# Side-chain changes in a minibinder against a TRAM domain-containing protein

Target, from Sphingomonadaceae: MDERLKTLQAQIIADQLAFNQATVGKRTRVLIEKPGRKPGQLVGKSPWLQSVHVYADGARIGDMIDVDIVSAGPNSLAGELTTRKEAA

Starting binder, 92 residues: SMEERMLSLIKMALEVMREFDKELKKSKAPDAKEKRKKVRAYLKILDKLESEAFEAKYKKDPEEILMRLYNQLLFVGRKFVKMVTRWLEENQ

In silico complex, binder last:
Amino acid sequence: MDERLKTLQAQIIADQLAFNQATVGKRTRVLIEKPGRKPGQLVGKSPWLQSVHVYADGARIGDMIDVDIVSAGPNSLAGELTTRKEAA
Amino acid sequence: SMEERMLSLIKMALEVMREFDKELKKSKAPDAKEKRKKVRAYLKILDKLESEAFEAKYKKDPEEILMRLYNQLLFVGRKFVKMVTRWLEENQ
Repeated sequence: MDERLKTLQAQIIADQLAFNQATVGKRTRVLIEKPGRKPGQLVGKSPWLQSVHVYADGARIGDMIDVDIVSAGPNSLAGELTTRKEAA
Repeated sequence: SMEERMLSLIKMALEVMREFDKELKKSKAPDAKEKRKKVRAYLKILDKLESEAFEAKYKKDPEEILMRLYNQLLFVGRKFVKMVTRWLEENQ
């Protein structure tokens, strides 16, 4: 049990990180669900249900915002708010 | 392929879940019966995820569906591992 459990845990951790890291560099829509721990930080969900942390001081819970994914950890993604004025 | 990785992880997780269920069946711990109910619920979730992964090829956007299912699998797997780890710490 114990060794098989540890092997499963290691595989889940590795697969989650790889899955999250493959998202880095993408722009995706994020549904804002709650405030984050730091001032101005919000937490939302990607279309694939990953947690995304982003500083978006003008957004509200329930907003769907465009976010550039800039880094990833095993538990969440970090995003940056994309300015629409610079999209041209 | 993502489907192959997902199905491989499901198989590994099912093997551990079934092994843990057998250990709980033999256990004298006061919460063993309740934990068995939780393990059986996890088994049903994995069976459903496996079926949905197979059926995804008949849907409009199979890759998007598989990505969502895979992240759900990873989430359920983490919850299961946490439950077993905690139970072993409390009962060993």

The binder's first and third helices faced a largely helical stretch of the target, from Met1 to Phe19, and a loop carrying Trp48. All structures and binding effects were computed, not measured. Each trial changed the binder and was compared with the best design so far, called the reference.

## The two contact helices

Trial 1 combined Tyr70His, Val81His and Thr85Trp on helix 3. Tyr70 had hydrogen-bonded to target Asp15, Val81 had rested on target Leu5, Leu8 and Gln9, and Thr85 had grazed Leu5. The reference was predicted to be by far the better binder. The variant could not be placed reliably, perhaps because polar histidine and bulky tryptophan suited the leucine patch poorly.

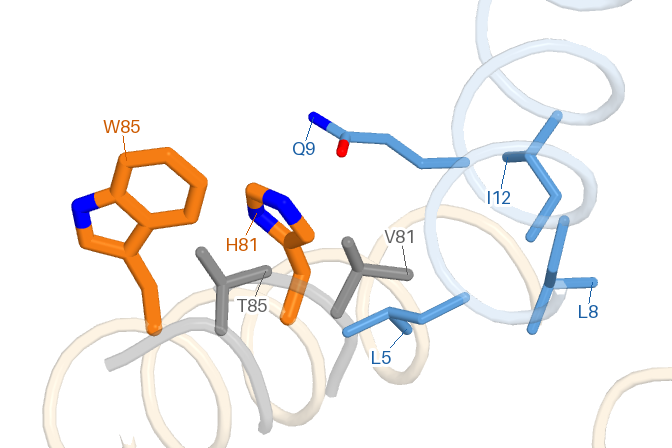
Val81His and Thr85Trp near target Leu5, Leu8, Gln9 and Ile12, with old side chains gray, new ones orange and target residues blue. Dashes in these pictures mark polar contacts in a single prediction; the text follows the consensus of the predictions, so the two can differ.

Trial 2 made Leu9Arg, Phe20Ile and Asn71Gln. Leu9 had touched target Gln11 and Ile12, Phe20 had touched Met1, and Asn71 had hydrogen-bonded to Gln16 and the Trp48 backbone. Predicted binding weakened. Arg9 formed a salt bridge with target Asp15, which apparently did not offset the lost Ile12 contact and backbone hydrogen bonds to Trp48 and Met1.

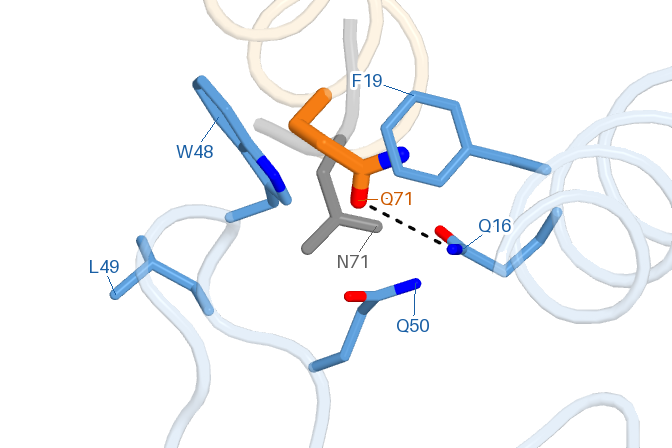
Asn71Gln beside target Gln16, Phe19 and Trp48.

In trial 3, Val84Ala shortened a side chain lying against target Leu5. The variant was a comparable predicted hit. Alanine still reached Leu5, suggesting that little bulk was needed.

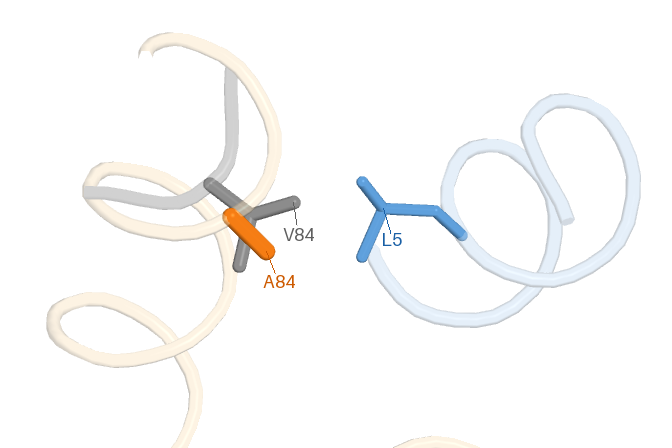
Val84Ala beside target Leu5.

Trial 4 paired Tyr42Trp, on helix 2 without steady target contact, with Asn71Gly, which removed the side chain bonded to target Gln16 and Trp48. The variant was predicted to outperform the reference and replaced it. Trp42 made no steady contact either and Gly71 only brushed the target, but binder Phe75 now met target Leu49. Glycine may have allowed a closer approach, although neither change was tested alone.

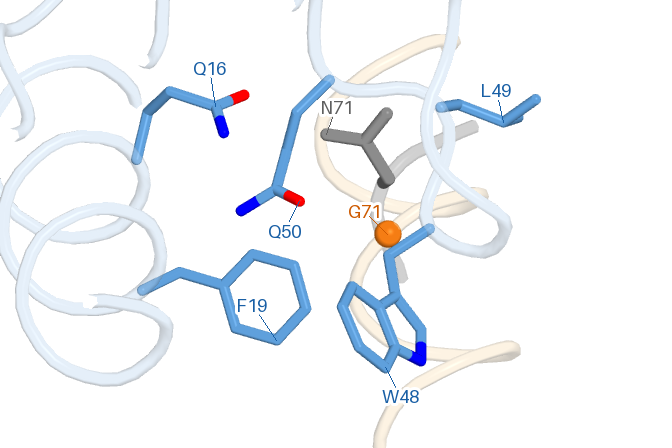
Asn71Gly near target Gln16, Phe19, Trp48 and Leu49.

Trial 5 introduced Leu9Lys and Val16Asn on helix 1, where Leu9 had contacted target Gln11 and Ile12, and Val16 had contacted Arg4 and Leu8. The variant was expected to bind less tightly. Lys9 paired with target Asp15 and Asn16 bonded to the Leu5 backbone, but nonpolar contacts with Leu5, Leu8 and Trp48 disappeared elsewhere. The new polar bonds probably did not repay that loss.

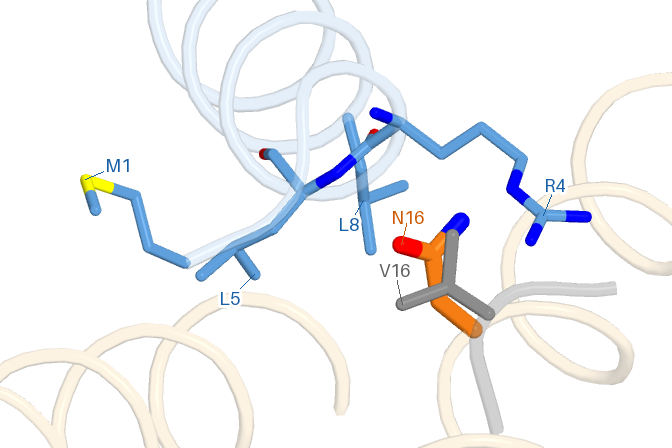
Val16Asn among target Met1, Arg4, Leu5 and Leu8.

Trial 6 combined Phe20Pro, at the contact with target Met1, and Leu74Phe, whose leucine had lain against target Asp15, Gln16 and Phe19. This gave a weaker predicted hit. Phe74 also reached target Ile12, but binder Tyr70 lost its bond to Asp15, and binder Glu19 its bonds to Met1 and Arg4. Proline may have distorted helix 1, or the larger ring may have crowded Tyr70.

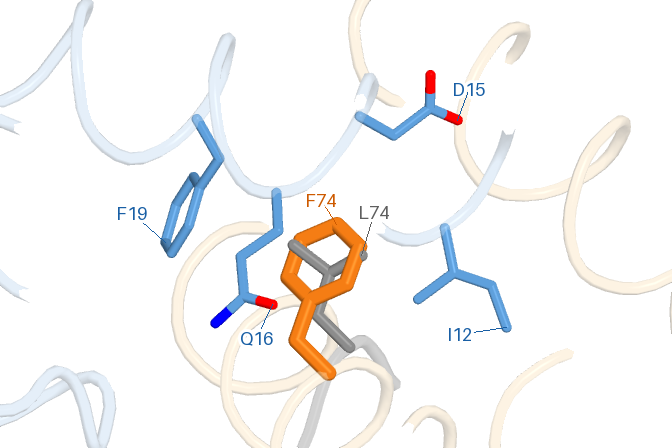
Leu74Phe against target Ile12, Asp15, Gln16 and Phe19.

Trial 7 made Met67Ile, Arg78Thr and Val84Met. Met67 had touched target Phe19, Lys26 and Trp48, Arg78 had hydrogen-bonded to Gln16, and Val84 had touched Leu5. The variant matched the reference in predicted binding and was not retained. The Lys26 contact and Gln16 bond vanished while Met84 reached target Met1, so losses and gains may have cancelled.

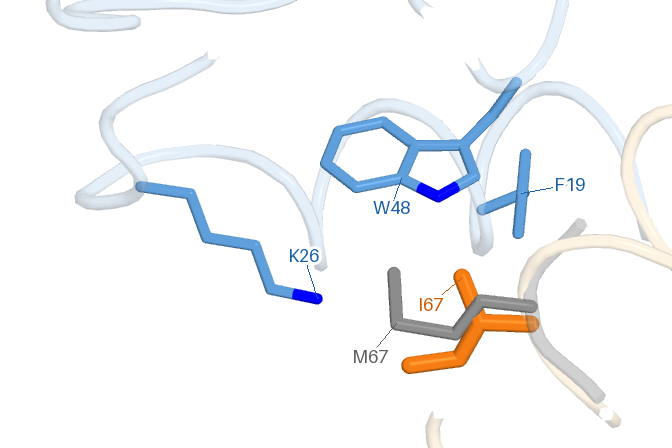
Met67Ile near target Phe19, Lys26 and Trp48.

Trial 8 comprised Ala13Ile, Gly71Asn and Leu88Ile. Ala13 had touched target Leu8, while Gly71 had only skimmed Phe19, Trp48 and Leu49, and Leu88 had skimmed Leu5. Modelled binding stayed about level, and the reference stood. Asn71 recovered its hydrogen bonds as other contacts slipped, which argued against glycine being essential.

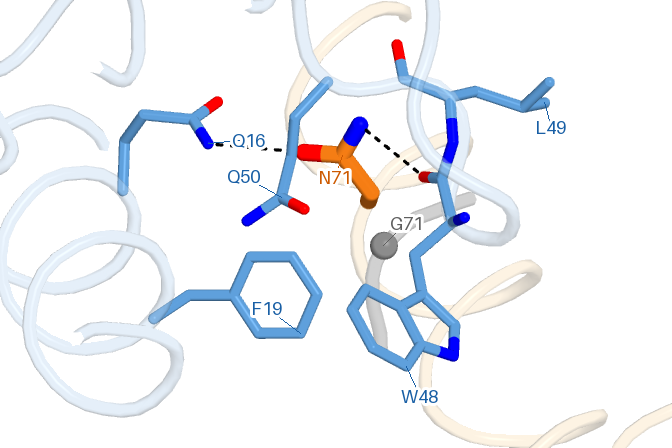
Gly71Asn near target Gln16, Phe19 and Trp48.

## The surroundings of target Asp15

In trial 9, Arg5Pro removed a salt bridge to target Asp15. The variant was a stronger predicted hit and became the reference. Pro5 scarcely touched Asp15, so the contacts did not explain the gain. Proline is generally easier to accommodate near a helix's start, as here, than in its middle.

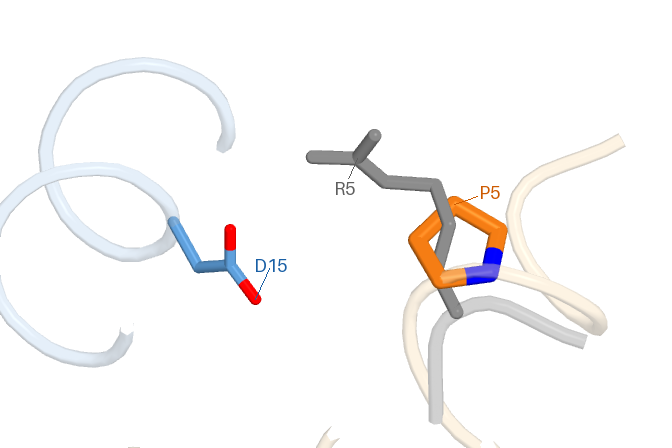
Arg5Pro near target Asp15.

Trial 10 joined Glu19Lys with Leu74Phe. Glu19 had bonded to target Arg4 and the Met1 backbone, and Leu74 had contacted Asp15, Gln16 and Phe19. The reference remained the better predicted binder. Lys19 lost both bonds, plausibly because its positive charge opposed Arg4. Phe74 was again accompanied by loss of the bond from binder Tyr70 to Asp15.

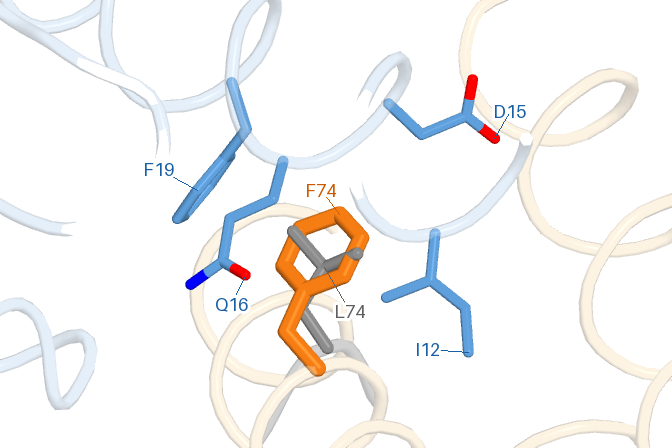
Leu74Phe beside target Ile12, Asp15, Gln16 and Phe19.

Trial 11 made Met12Leu, Tyr70Met and Arg78Lys. Met12 had rested on target Thr7, Leu8 and Gln11, Tyr70 had bonded to Asp15 and touched Phe19, and Arg78 had bonded to Gln16. Predicted binding tightened, and all three changes were carried forward. Leu12 kept the same partners, Met70 covered Asp15 and Phe19 without a hydrogen bond, and Lys78 kept its bond while packing against Ile12 and Gln16. Binder Glu63 and Glu64 gained bonds to target Lys26 and Trp48. A better overall fit seemed likely, with no single change isolated.

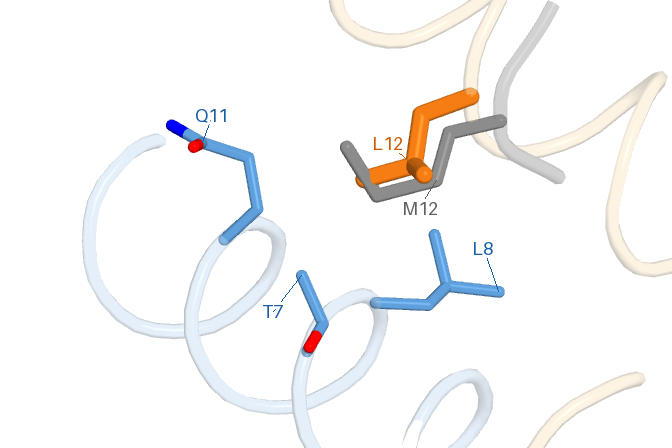
Met12Leu against target Thr7, Leu8 and Gln11.

Trial 12 combined Leu9Asn, Leu74Ile and Val81Leu. Leu9 had touched target Gln11 and Asp15, Leu74 had spanned Ile12, Asp15, Gln16 and Phe19, and Val81 had met Leu5, Leu8 and Gln9. The result was a much weaker predicted hit. Asn9 bonded to Asp15, but Ile74 lost Ile12, Leu81 traded Leu5 for Ile12, and packing on target Trp48 diminished. Altered side-chain shapes may have unseated helix 3.

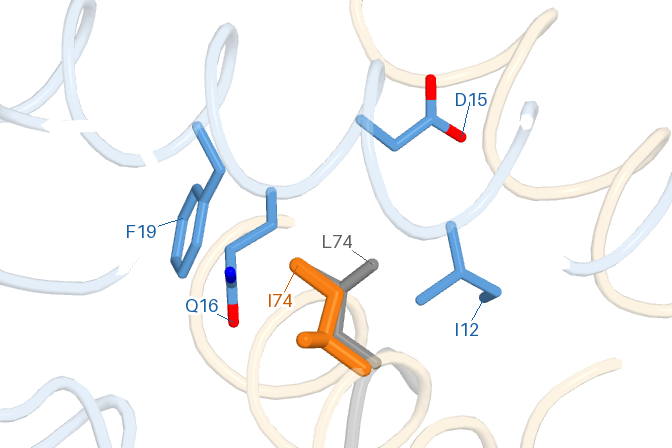
Leu74Ile beside target Ile12, Asp15, Gln16 and Phe19.

In trial 13, Leu74Pro alone replaced that central leucine. The reference was predicted to bind far better. Pro74 only grazed target Ile12 and Gln16, and contacts with Trp48 and Leu49 were lost elsewhere. Proline probably both emptied the site and disrupted the helix.

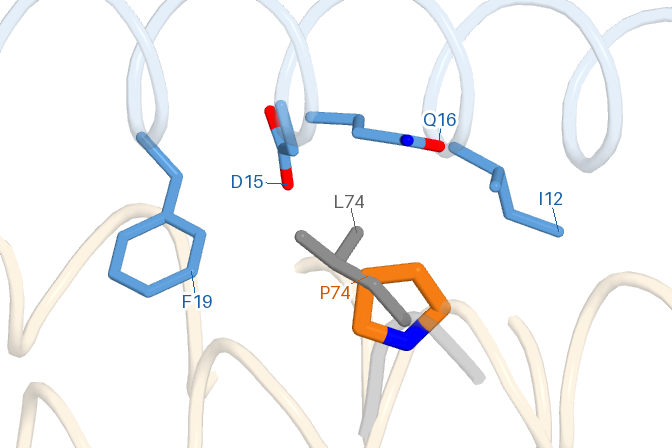
Leu74Pro near target Ile12, Asp15, Gln16 and Phe19.

## The interface edges and their link to the centre

In trial 14, Val84Thr added a hydroxyl where valine had touched target Met1 and Leu5. The variant was expected to bind about as tightly and was not kept. Thr84 retained only Leu5, consistent with a tolerant edge position.

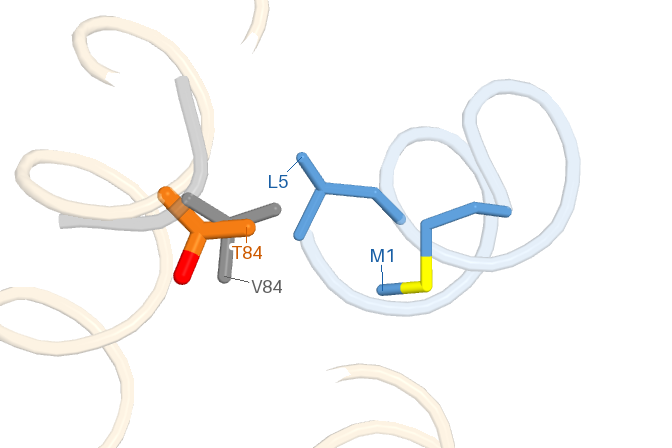
Val84Thr near target Met1 and Leu5.

Trial 15 made Pro5Ala, Lys11Pro and Val84Ala. Pro5 had brushed target Asp15, Lys11 had made no steady contact, and Val84 had touched Met1 and Leu5. This comparable predicted hit left the reference in place. Ala84 kept Leu5, and Ala5 stayed marginal. The earlier gain at position 5 may therefore have come from removing arginine rather than adding proline.

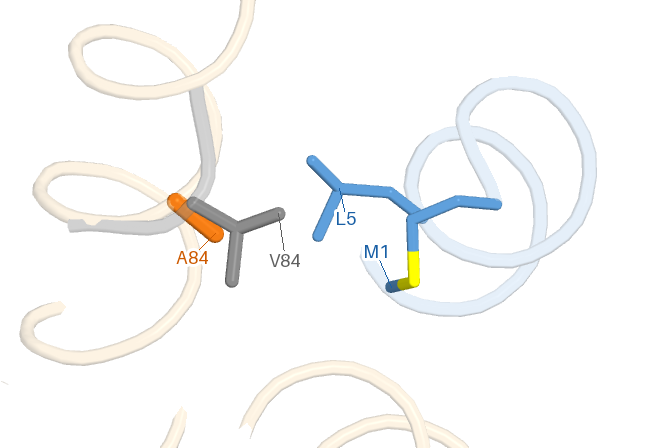
Val84Ala near target Met1 and Leu5.

Trial 16 introduced Val16Tyr and Met67Tyr. Val16 had contacted target Arg4 and Leu8, and Met67 had contacted Phe19, Thr23, Lys26 and Trp48. The reference was much the stronger predicted binder. Both tyrosines added hydrogen bonds, yet binder Glu63 and Glu64 lost hold of target Lys26 and Trp48. The rings may have been too large for close seating.

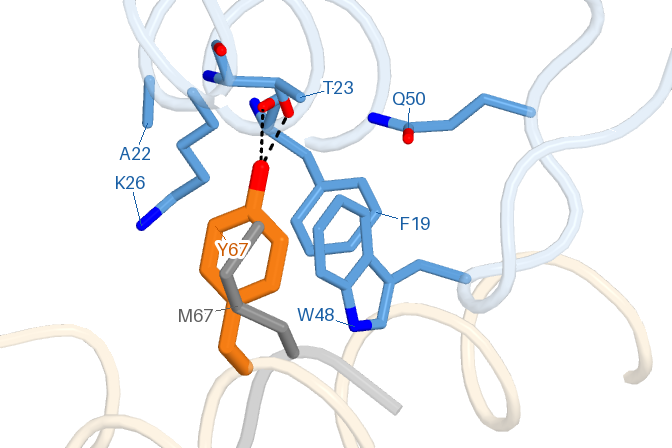
Met67Tyr among target Phe19, Thr23, Lys26 and Trp48.

In trial 17, Glu23Gln neutralized a side chain that had only grazed target Met1. Predicted binding was essentially unchanged, so the reference stood. Gln23 remained peripheral, suggesting that this charge mattered little.

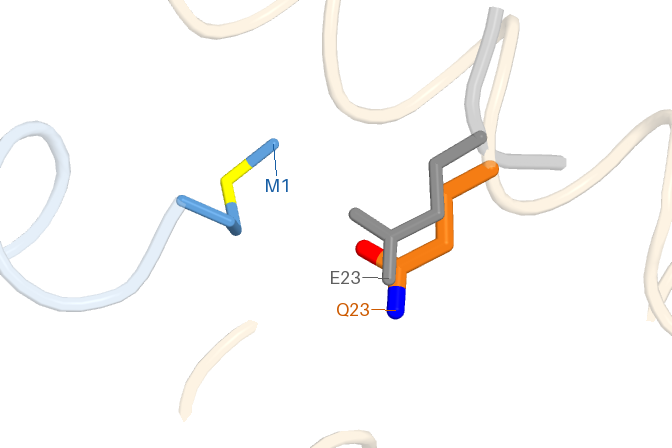
Glu23Gln near target Met1.

Trial 18 combined Ala13Phe, Leu74Thr and Phe75Val. Ala13 had brushed target Leu8, Leu74 had spanned Ile12, Asp15, Gln16 and Phe19, and Phe75 had rested on Leu49. The variant was a far weaker predicted hit. Phe13 packed against Leu8, but Thr74 kept only Gln16 and Val75 hardly reached Leu49. The smaller side chains probably left helix 3 poorly supported.

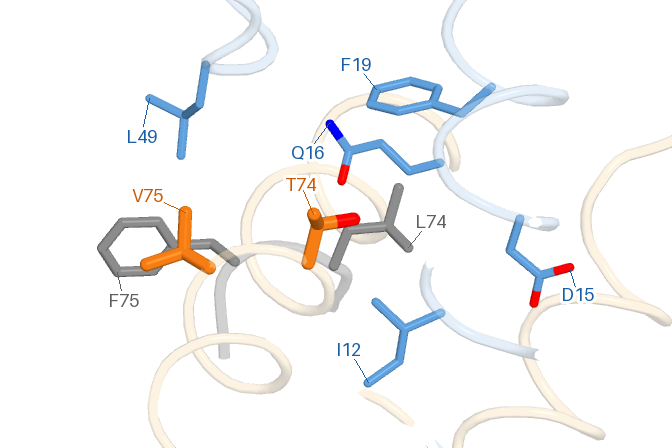
Leu74Thr and Phe75Val near target Ile12, Asp15, Gln16, Phe19 and Leu49.

## The complete interface

The best design came from trial 11 and carried Arg5Pro, Met12Leu, Tyr42Trp, Tyr70Met, Asn71Gly and Arg78Lys. It was predicted to bind far better than the starting design, with a confidently modelled interface.

Final binder: SMEEPMLSLIKLALEVMREFDKELKKSKAPDAKEKRKKVRAWLKILDKLESEAFEAKYKKDPEEILMRLMGQLLFVGKKFVKMVTRWLEENQ

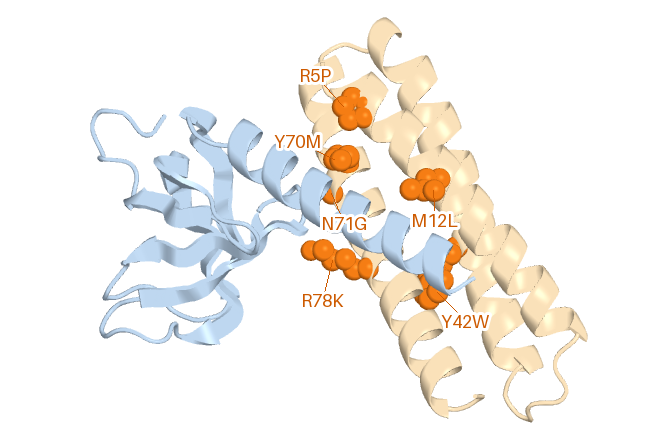
The final complex, with the target pale blue, the binder pale orange and side chains differing from the start as orange spheres.

The predictions favored leucine at binder position 74, against target Ile12, Asp15, Gln16 and Phe19. Every design replacing it fared worse, although only proline was tested alone. Around it, they favored flexible, nonpolar Met67 and Met70 on target Phe19, Phe75 on Leu49, and Lys78 reaching Ile12 and Gln16. Aliphatic Leu12, Val16 and Val81 covered target Leu8. At the edges, Glu19 and Glu63 complemented target Arg4 and Lys26, and Glu64 bonded to Trp48.

Binder positions 23 and 84 were tolerant, position 71 accepted glycine or asparagine, and position 5 did well with a small, uncharged residue. The predictions disfavored proline at 74 and, on evidence from combined changes, polar residues at 9, lysine at 19, and tyrosines at 16 and 67. Overall, they favored close nonpolar packing over extra hydrogen bonds or salt bridges to target Asp15.